# Mutating a nanobody against Bcer98_1690

The target is the UPF0346 protein Bcer98_1690 from Bacillus cytotoxicus.

Target sequence: MKKTFYHYMMKHRAPLVKNEISDLAEAIYDDLSFPKQSEDYHEISSYLECSGLIESMSIFDKAWDLYLQER

Starting nanobody, numbered sequentially along its chain: EVQLVESGGGLVQAGGSLRLSCAASGFISDVLVSGWYRQAPGKQRVVVASIFGGGRTNYSNSVKGRFTISRDNAKNTVYLQMNSLKPEDTAVYYCAKALRIYYGGGSTIGLYWGQGTQVTVSS

The predicted pose of the binder on its target:
């Protein structure tokens, strides 16, 4: 079973040294409406762009590339 | 299919107020998040305020305390009440919605944008 992007990101919460990836992970964890079951880049991209949870979509693109490497 | 139409923009003196409306046409359901964005001349479009499906709101620091996002789900309309306007609030304001779209065998999330409404705040 492949993990979803949300579940992959939960591994990045509460790191020893905070970074933009862990900040994204905390933001989506705090968002009860986040589409946790999605595995679709365009769904999550559309959601995040509309939500204002992050300052730059480049942060999401980096996290997505890491997720693709591990799944 | 789904279209978002902004209204309520215009020219206003500093210190004044405007109320923007964003009405959706077409069939929509399951709105996940709605937001207001603005783009000042020569700048990138940035989020101003958002409202999530459960009613939670989020505001950029530059508008906290002055702007209020709200919605009327029965009318599929989102509002931005803008008080204490400043010249730096001058921009084209856009609304956007991320909503669940259902099709045979599944669903997806669609992002829809309005065409924008101009807000100009004179000193």
């Amino acid at each position: 079973m492949k993990k979803t992007f949300y579940h992959y990101m939960m591994k990045h919460r509460a790191p020893l040294v905070k970074n933009e990836i862990s900040d994204l992970a905390e933001a989506i964890y705090d968002d009860l409406s986040f589409p946790k079951q999605s595995e679709d880049y365009h769904e999550i991209s559309s959601y995040l762009e509309c939500s204002g949870l992050i300052e730059s979509m480049s942060i999401f693109d980096k996290a997505w590339d890491l997720y693709l490497q591990e799944r | 299919e789904v279209q978002l139409v902004e209204s309520g923009g215009g020219l206003v003196q500093a210190g004044g107020s405007l109320r923007l409306s964003c009405a959706a046409s077409g069939f929509i359901s399951d709105v996940l998040v709605s937001g207001w964005y603005r783009q000042a001349p020569g700048k990138q479009r940035v989020v101003v305020a958002s409202i999530f499906g459960g009613g939670r709101t989020n505001y950029s620091n530059s508008v906290k305390g002055r702007f209020t996002i709200s919605r009327d789900n029965a009318k599929n309309t989102v509002y931005l009440q803008m008080n204490s306007l400043k010249p730096e609030d001058t921009a084209v304001y856009y609304c956007a919605k991320a909503l669940r779209i259902y099709y045979g065998g599944g669903s997806t999330i669609g992002l829809y944008w309005g065409q924008g409404t101009q807000v100009t705040v004179s000193s």

All structures and binding effects here are computed predictions, and none has been measured.

## The three CDR loops

Q: Are the binder mutations V33A and G110T worth keeping?

A: No, predicted binding declines. The step shrinks a CDR1 side chain and replaces a flexible CDR3 glycine. Neither design can be placed reliably on the target, so contacts offer no explanation.

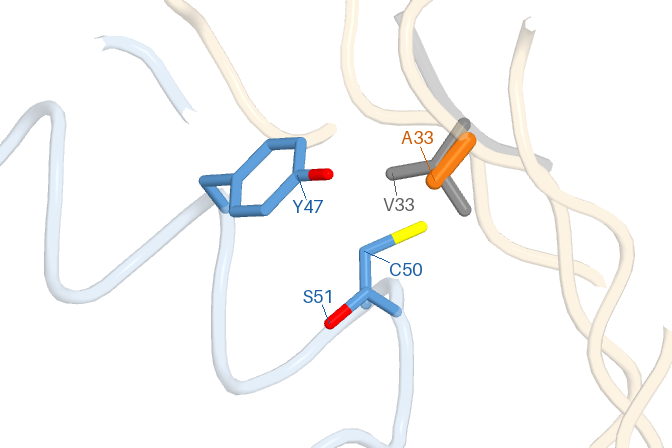
Binder mutation V33A is shown near target Y47, C50 and S51, with the old side chain gray, the new one orange and target residues blue. These views use one predicted model apiece and draw its polar contacts as dashes; the text counts only contacts that most of the models share.

Q: Does L111G make the binder hold the target more tightly or more loosely?

A: More loosely, by prediction. CDR3 gives up a hydrophobic side chain, but there is again no trustworthy pose to interpret. The starting design remains the parent, the best design so far.

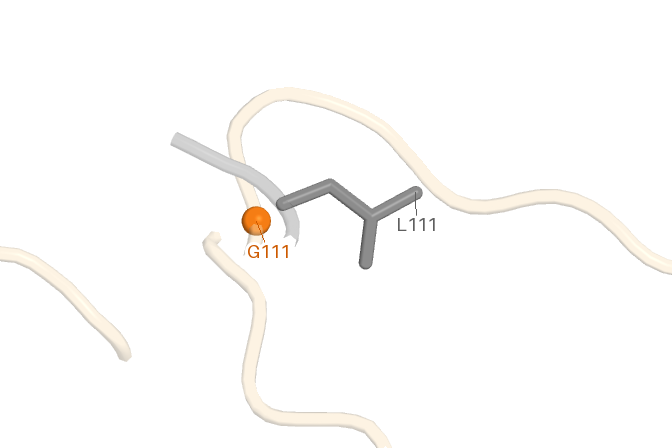
Binder mutation L111G is shown with the old binder laid onto the new pose and no target residue close enough to draw.

Q: Do F52H and G110D compromise binding?

A: They don't; they strengthen predicted binding, and this becomes the parent. A credible pose now appears. In CDR2, binder H52 rests against target S51 and hydrogen-bonds to its backbone and to target D31 and Y47. In CDR3, binder D110 hydrogen-bonds to target H42. Neither phenylalanine nor glycine offers such side-chain bonds, so either mutation or both may be responsible.

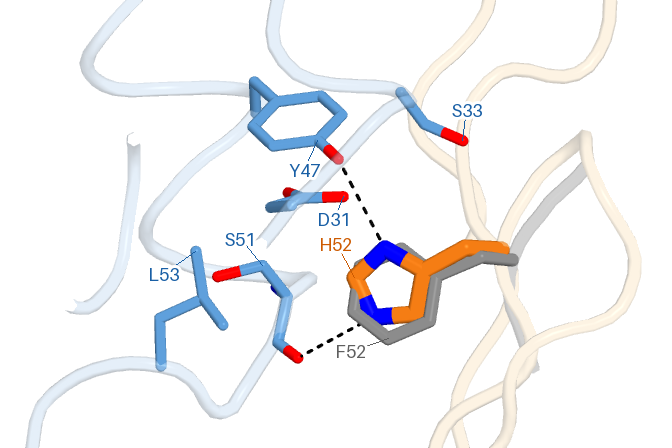
Binder mutation F52H is shown with target D31, S33, Y47, S51 and L53.

## Around target E43 and C50

Q: Does the L99I variant bind the target more tightly than the parent?

A: No, predicted binding is essentially unchanged, and the parent stays. Neither isomer makes lasting contact from this CDR3 position, which may be why the swap is tolerated. Binder W113 gains contact with target E49, to no evident benefit.

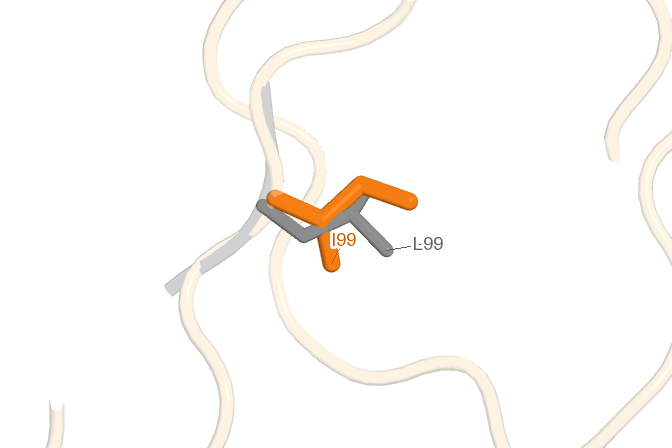
Binder mutation L99I is shown with no target residue within drawing distance.

Q: Would G53S and A96V be worth adopting?

A: Not especially; computed binding barely changes, and neither is kept. Binder S53 hydrogen-bonds to target S33, as the glycine backbone already does. Binder V96 presses on target C50, which alanine only grazes, and binder A98 joins it. However, binder framework residue Y37 loses its hold on target C50, as does binder V47 on target G52, so gains and losses may cancel.

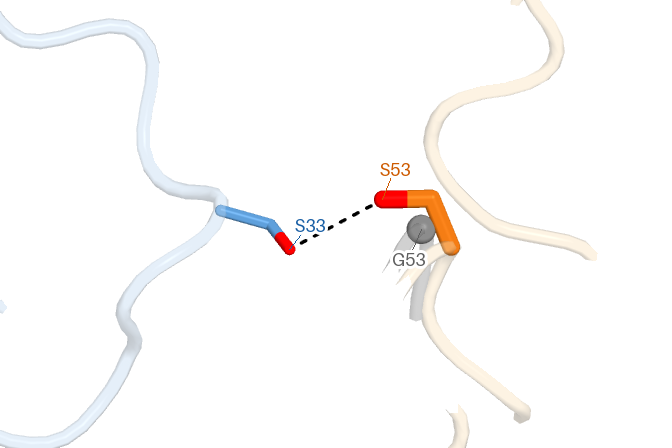
Binder mutation G53S is shown beside target S33.

Q: Is binding tighter or looser with R100T?

A: Neither; the variant is predicted to bind about as well, and the parent keeps R100. This CDR3 arginine forms a salt bridge with target E43, whereas threonine finds no consistent partner. The bridge seems dispensable, although the pose also changes, which clouds the comparison.

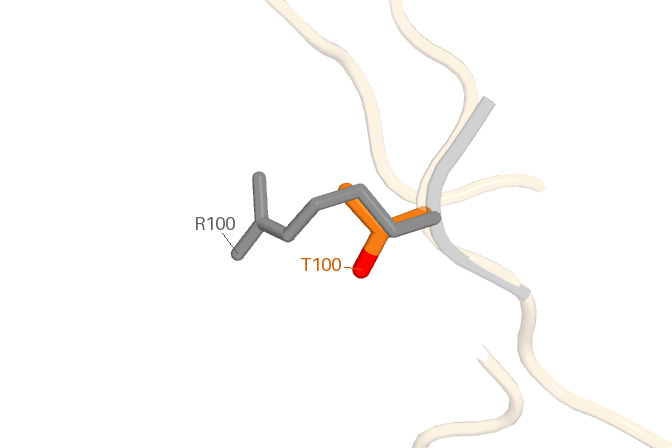
Binder mutation R100T is shown with the old binder overlaid on the new pose and no target residue near enough to draw.

Q: Do K97L and I109N, both in CDR3, impair binding?

A: Yes, predicted binding suffers badly, and both are dropped. In the parent, binder K97 only brushes target C50, while binder I109 lies against target P35 and E43 and hydrogen-bonds through its backbone to target H42. The variant has no dependable pose. Polar asparagine may be a poor substitute for that packing, but this step cannot separate the mutations.

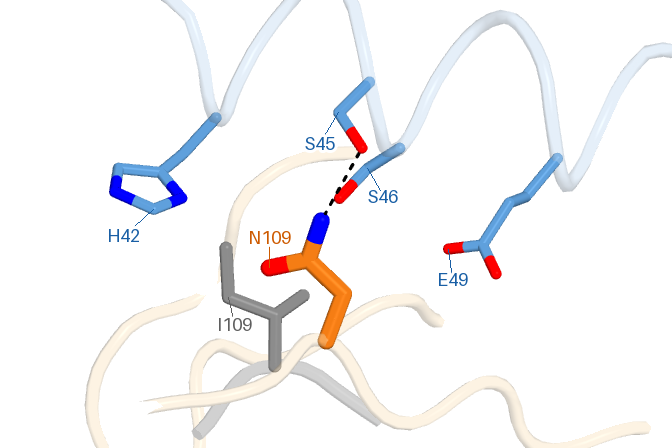
Binder mutation I109N is shown with target H42, S45, S46 and E49, the old binder laid onto the new pose.

Q: With V33A and G53A, does the nanobody bind more tightly than the parent?

A: No; modelled binding is weaker, and the pose becomes uncertain. In the parent, which stays, V33 nestles against target Y47, C50 and S51, and the backbone of binder G53 hydrogen-bonds to target S33. Alanine might leave a gap at position 33, strain the CDR2 turn at position 53, or both.

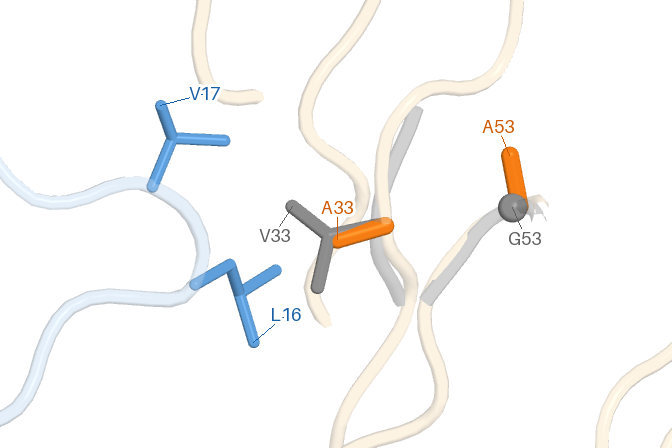
Binder mutations V33A and G53A are shown with target L16 and V17, the old binder overlaid on the new pose.

Q: Is the combination of V33F and I109T worth keeping?

A: No, predicted binding falls sharply, and no convincing pose remains. Phenylalanine may be too bulky where valine meets target Y47, C50 and S51. Threonine keeps isoleucine's branching but offers less nonpolar surface to target P35 and E43. Either could be the cause.

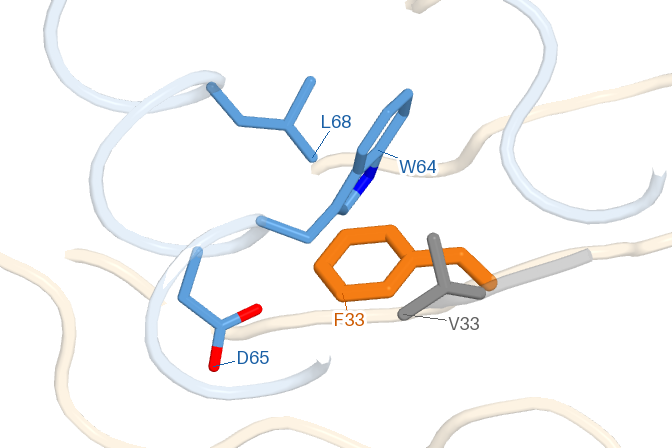
Binder mutation V33F is shown with target W64, D65 and L68, the old binder laid onto the new pose.

Q: Does I109K alone tighten or loosen binding?

A: It loosens predicted binding greatly and is discarded. Lysine might seem a natural partner for target E43, yet the variant finds no reliable placement. This suggests that compact, nonpolar packing against target P35 and E43 matters more here than complementary charge.

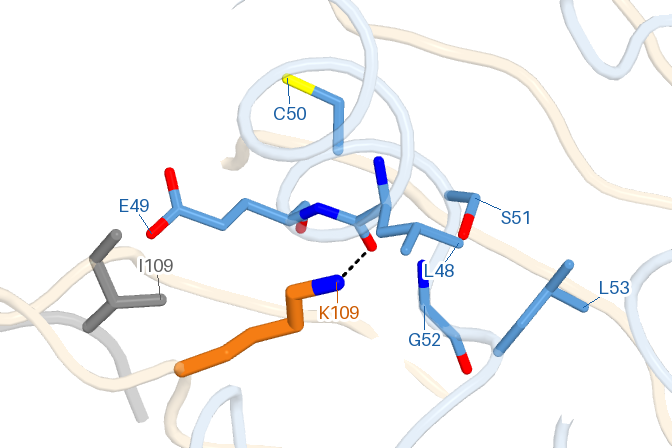
Binder mutation I109K is shown with target L48 through L53, the old binder overlaid on the new pose.

Q: Does K97M compromise binding?

A: It doesn't; computed binding improves, and M97 enters the parent. Methionine only skims target C50, just as lysine does, and the salt bridge from binder R100 to target E43 is lost. The contacts do not explain the gain, though an uncharged side chain might sit better at the base of CDR3.

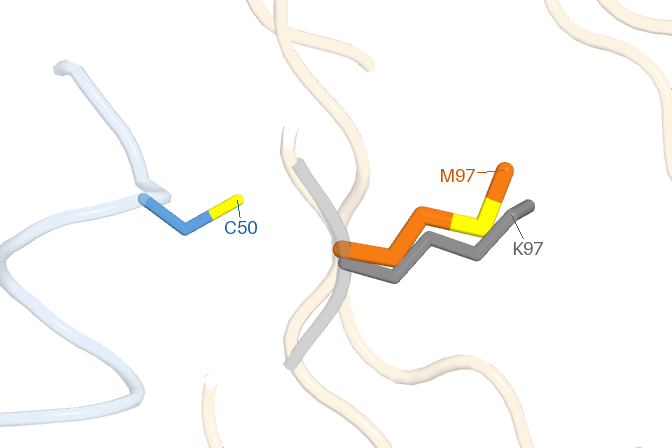
Binder mutation K97M is shown near target C50.

## The target's loops and adjoining helices

Q: Does the N58Y variant bind more tightly than the parent?

A: Yes, it is predicted to, and Y58 is carried forward. The CDR2 asparagine makes only glancing contact with target S51, G52 and L53, whereas tyrosine settles against L53. A broad ring plausibly suits that hydrophobic loop residue, even though binder V47 loses contact with target G52.

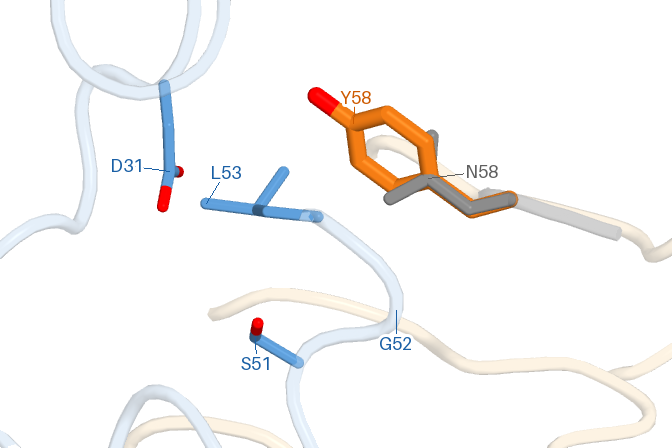
Binder mutation N58Y is shown with target D31, S51, G52 and L53.

Q: If I109L were adopted, would it be worth keeping?

A: No, predicted binding declines steeply. The parent's I109 fits against target P35 and E43, and its backbone now hydrogen-bonds to target H42 and S46. Leucine has the same size and similar hydrophobicity, yet gives no trustworthy pose. Shape probably matters, with isoleucine's branch near the backbone perhaps helping to align those bonds.

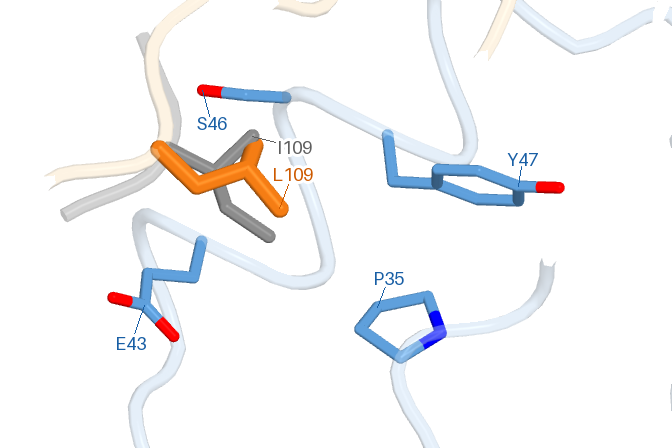
Binder mutation I109L is shown with target P35, E43, S46 and Y47.

Q: Does the I109Y variant bind more tightly or more loosely?

A: Far more loosely, by prediction, so I109 stays. With no dependable pose, the reason is an inference: a large, flat ring may not fit where isoleucine meets target P35 and E43.

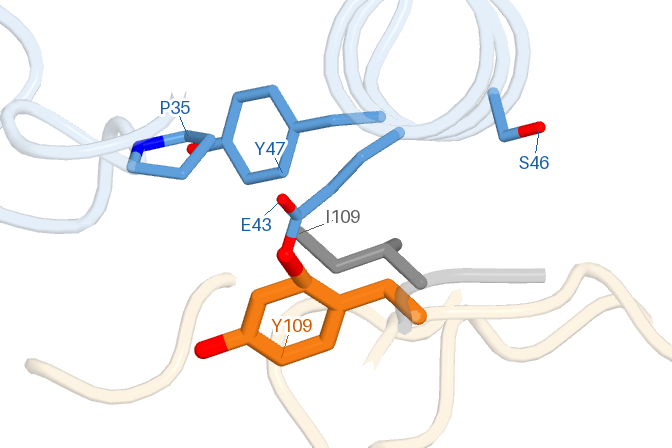
Binder mutation I109Y is shown with target P35, E43, S46 and Y47.

Q: Do V33A and Y103G harm binding?

A: Yes, modelled binding weakens, and neither is kept. Binder A33 retains valine's contacts with target Y47 and C50 and adds S51, while CDR3 position 103 has no persistent contact before or after. Binder G53 and A98 gain contact with target Y47, and binder G54 with target D31.

However, binder Y37 loses its packing and hydrogen bond with target C50, and binder S50 loses its bond to the backbone of target S51. The smaller alanine may let the interface shift unfavorably, though Y103G could also contribute.

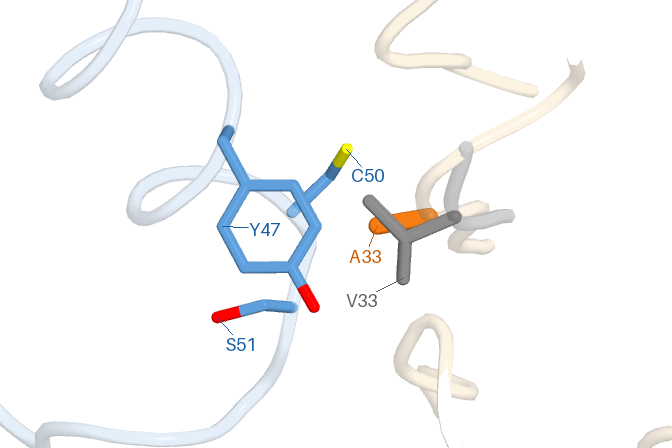
Binder mutation V33A is shown with target Y47, C50 and S51.

Q: With R56N and L111N, does the nanobody bind more tightly than the parent?

A: Yes, it is expected to, and both are kept. Binder L111 leans on target S46, E49 and C50. Asparagine preserves the S46 and C50 packing and adds hydrogen bonds to E49 and the S46 backbone, so its amide seems to suit this partly polar helix face.

In CDR2, binder R56 lies against target D30 and bonds to its backbone, while N56 scarcely reaches it. Elsewhere, binder V47 regains target G52, and binder A98 and W113 meet target C50. The step does not isolate either mutation's share.

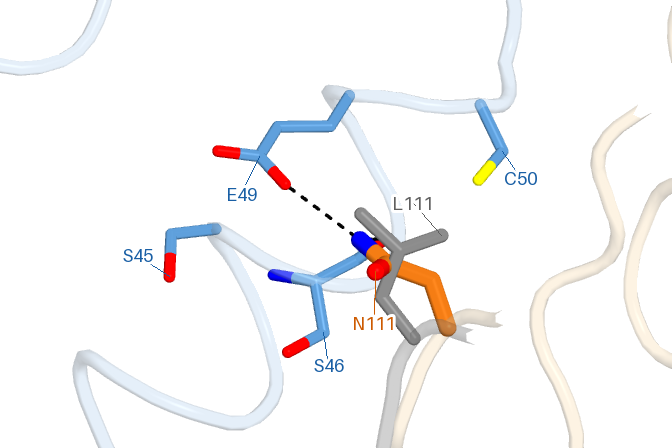
Binder mutation L111N is shown with target S45, S46, E49 and C50.

## The whole interface

The best design carries F52H, R56N, N58Y, K97M, G110D and L111N. It is predicted to bind far better than the start, with moderate confidence in the modelled interface.

Final sequence: EVQLVESGGGLVQAGGSLRLSCAASGFISDVLVSGWYRQAPGKQRVVVASIHGGGNTYYSNSVKGRFTISRDNAKNTVYLQMNSLKPEDTAVYYCAMALRIYYGGGSTIDNYWGQGTQVTVSS

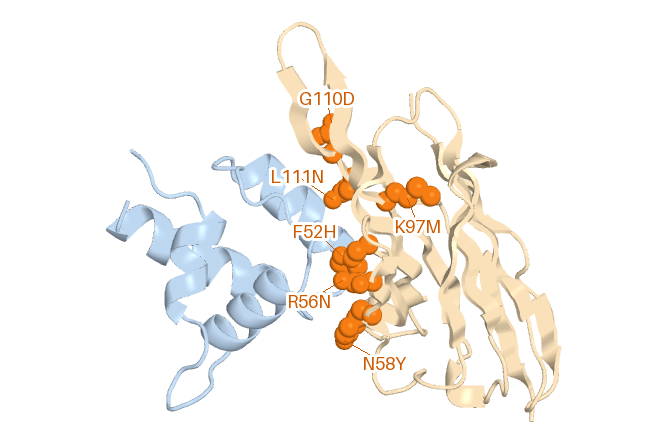
The final complex is shown with the target pale blue, the binder pale orange and side chains that differ from the start as orange spheres.

The predictions favor a binder that covers the target helix from H42 to S51 and reaches the nearby loops. Binder L32 and V33 supply nonpolar contact with target Y47, while binder V33, Y37, A96, A98 and W113 surround target C50. Hydrogen-bonding side chains appear to suit binder positions 52, 110 and 111, although H52, D110 and N111 each arrive in paired steps. Single mutations support methionine over lysine at binder position 97, and tyrosine at 58 beside the target's G52–L53 loop. The salt bridge from binder R100 looks optional.

Above all, the predictions favor keeping binder I109 against target P35 and E43 and avoiding lysine, tyrosine or even leucine there. More tentatively, they favor keeping binder V33, since every variant that shrinks or enlarges it fares worse, though always alongside another mutation.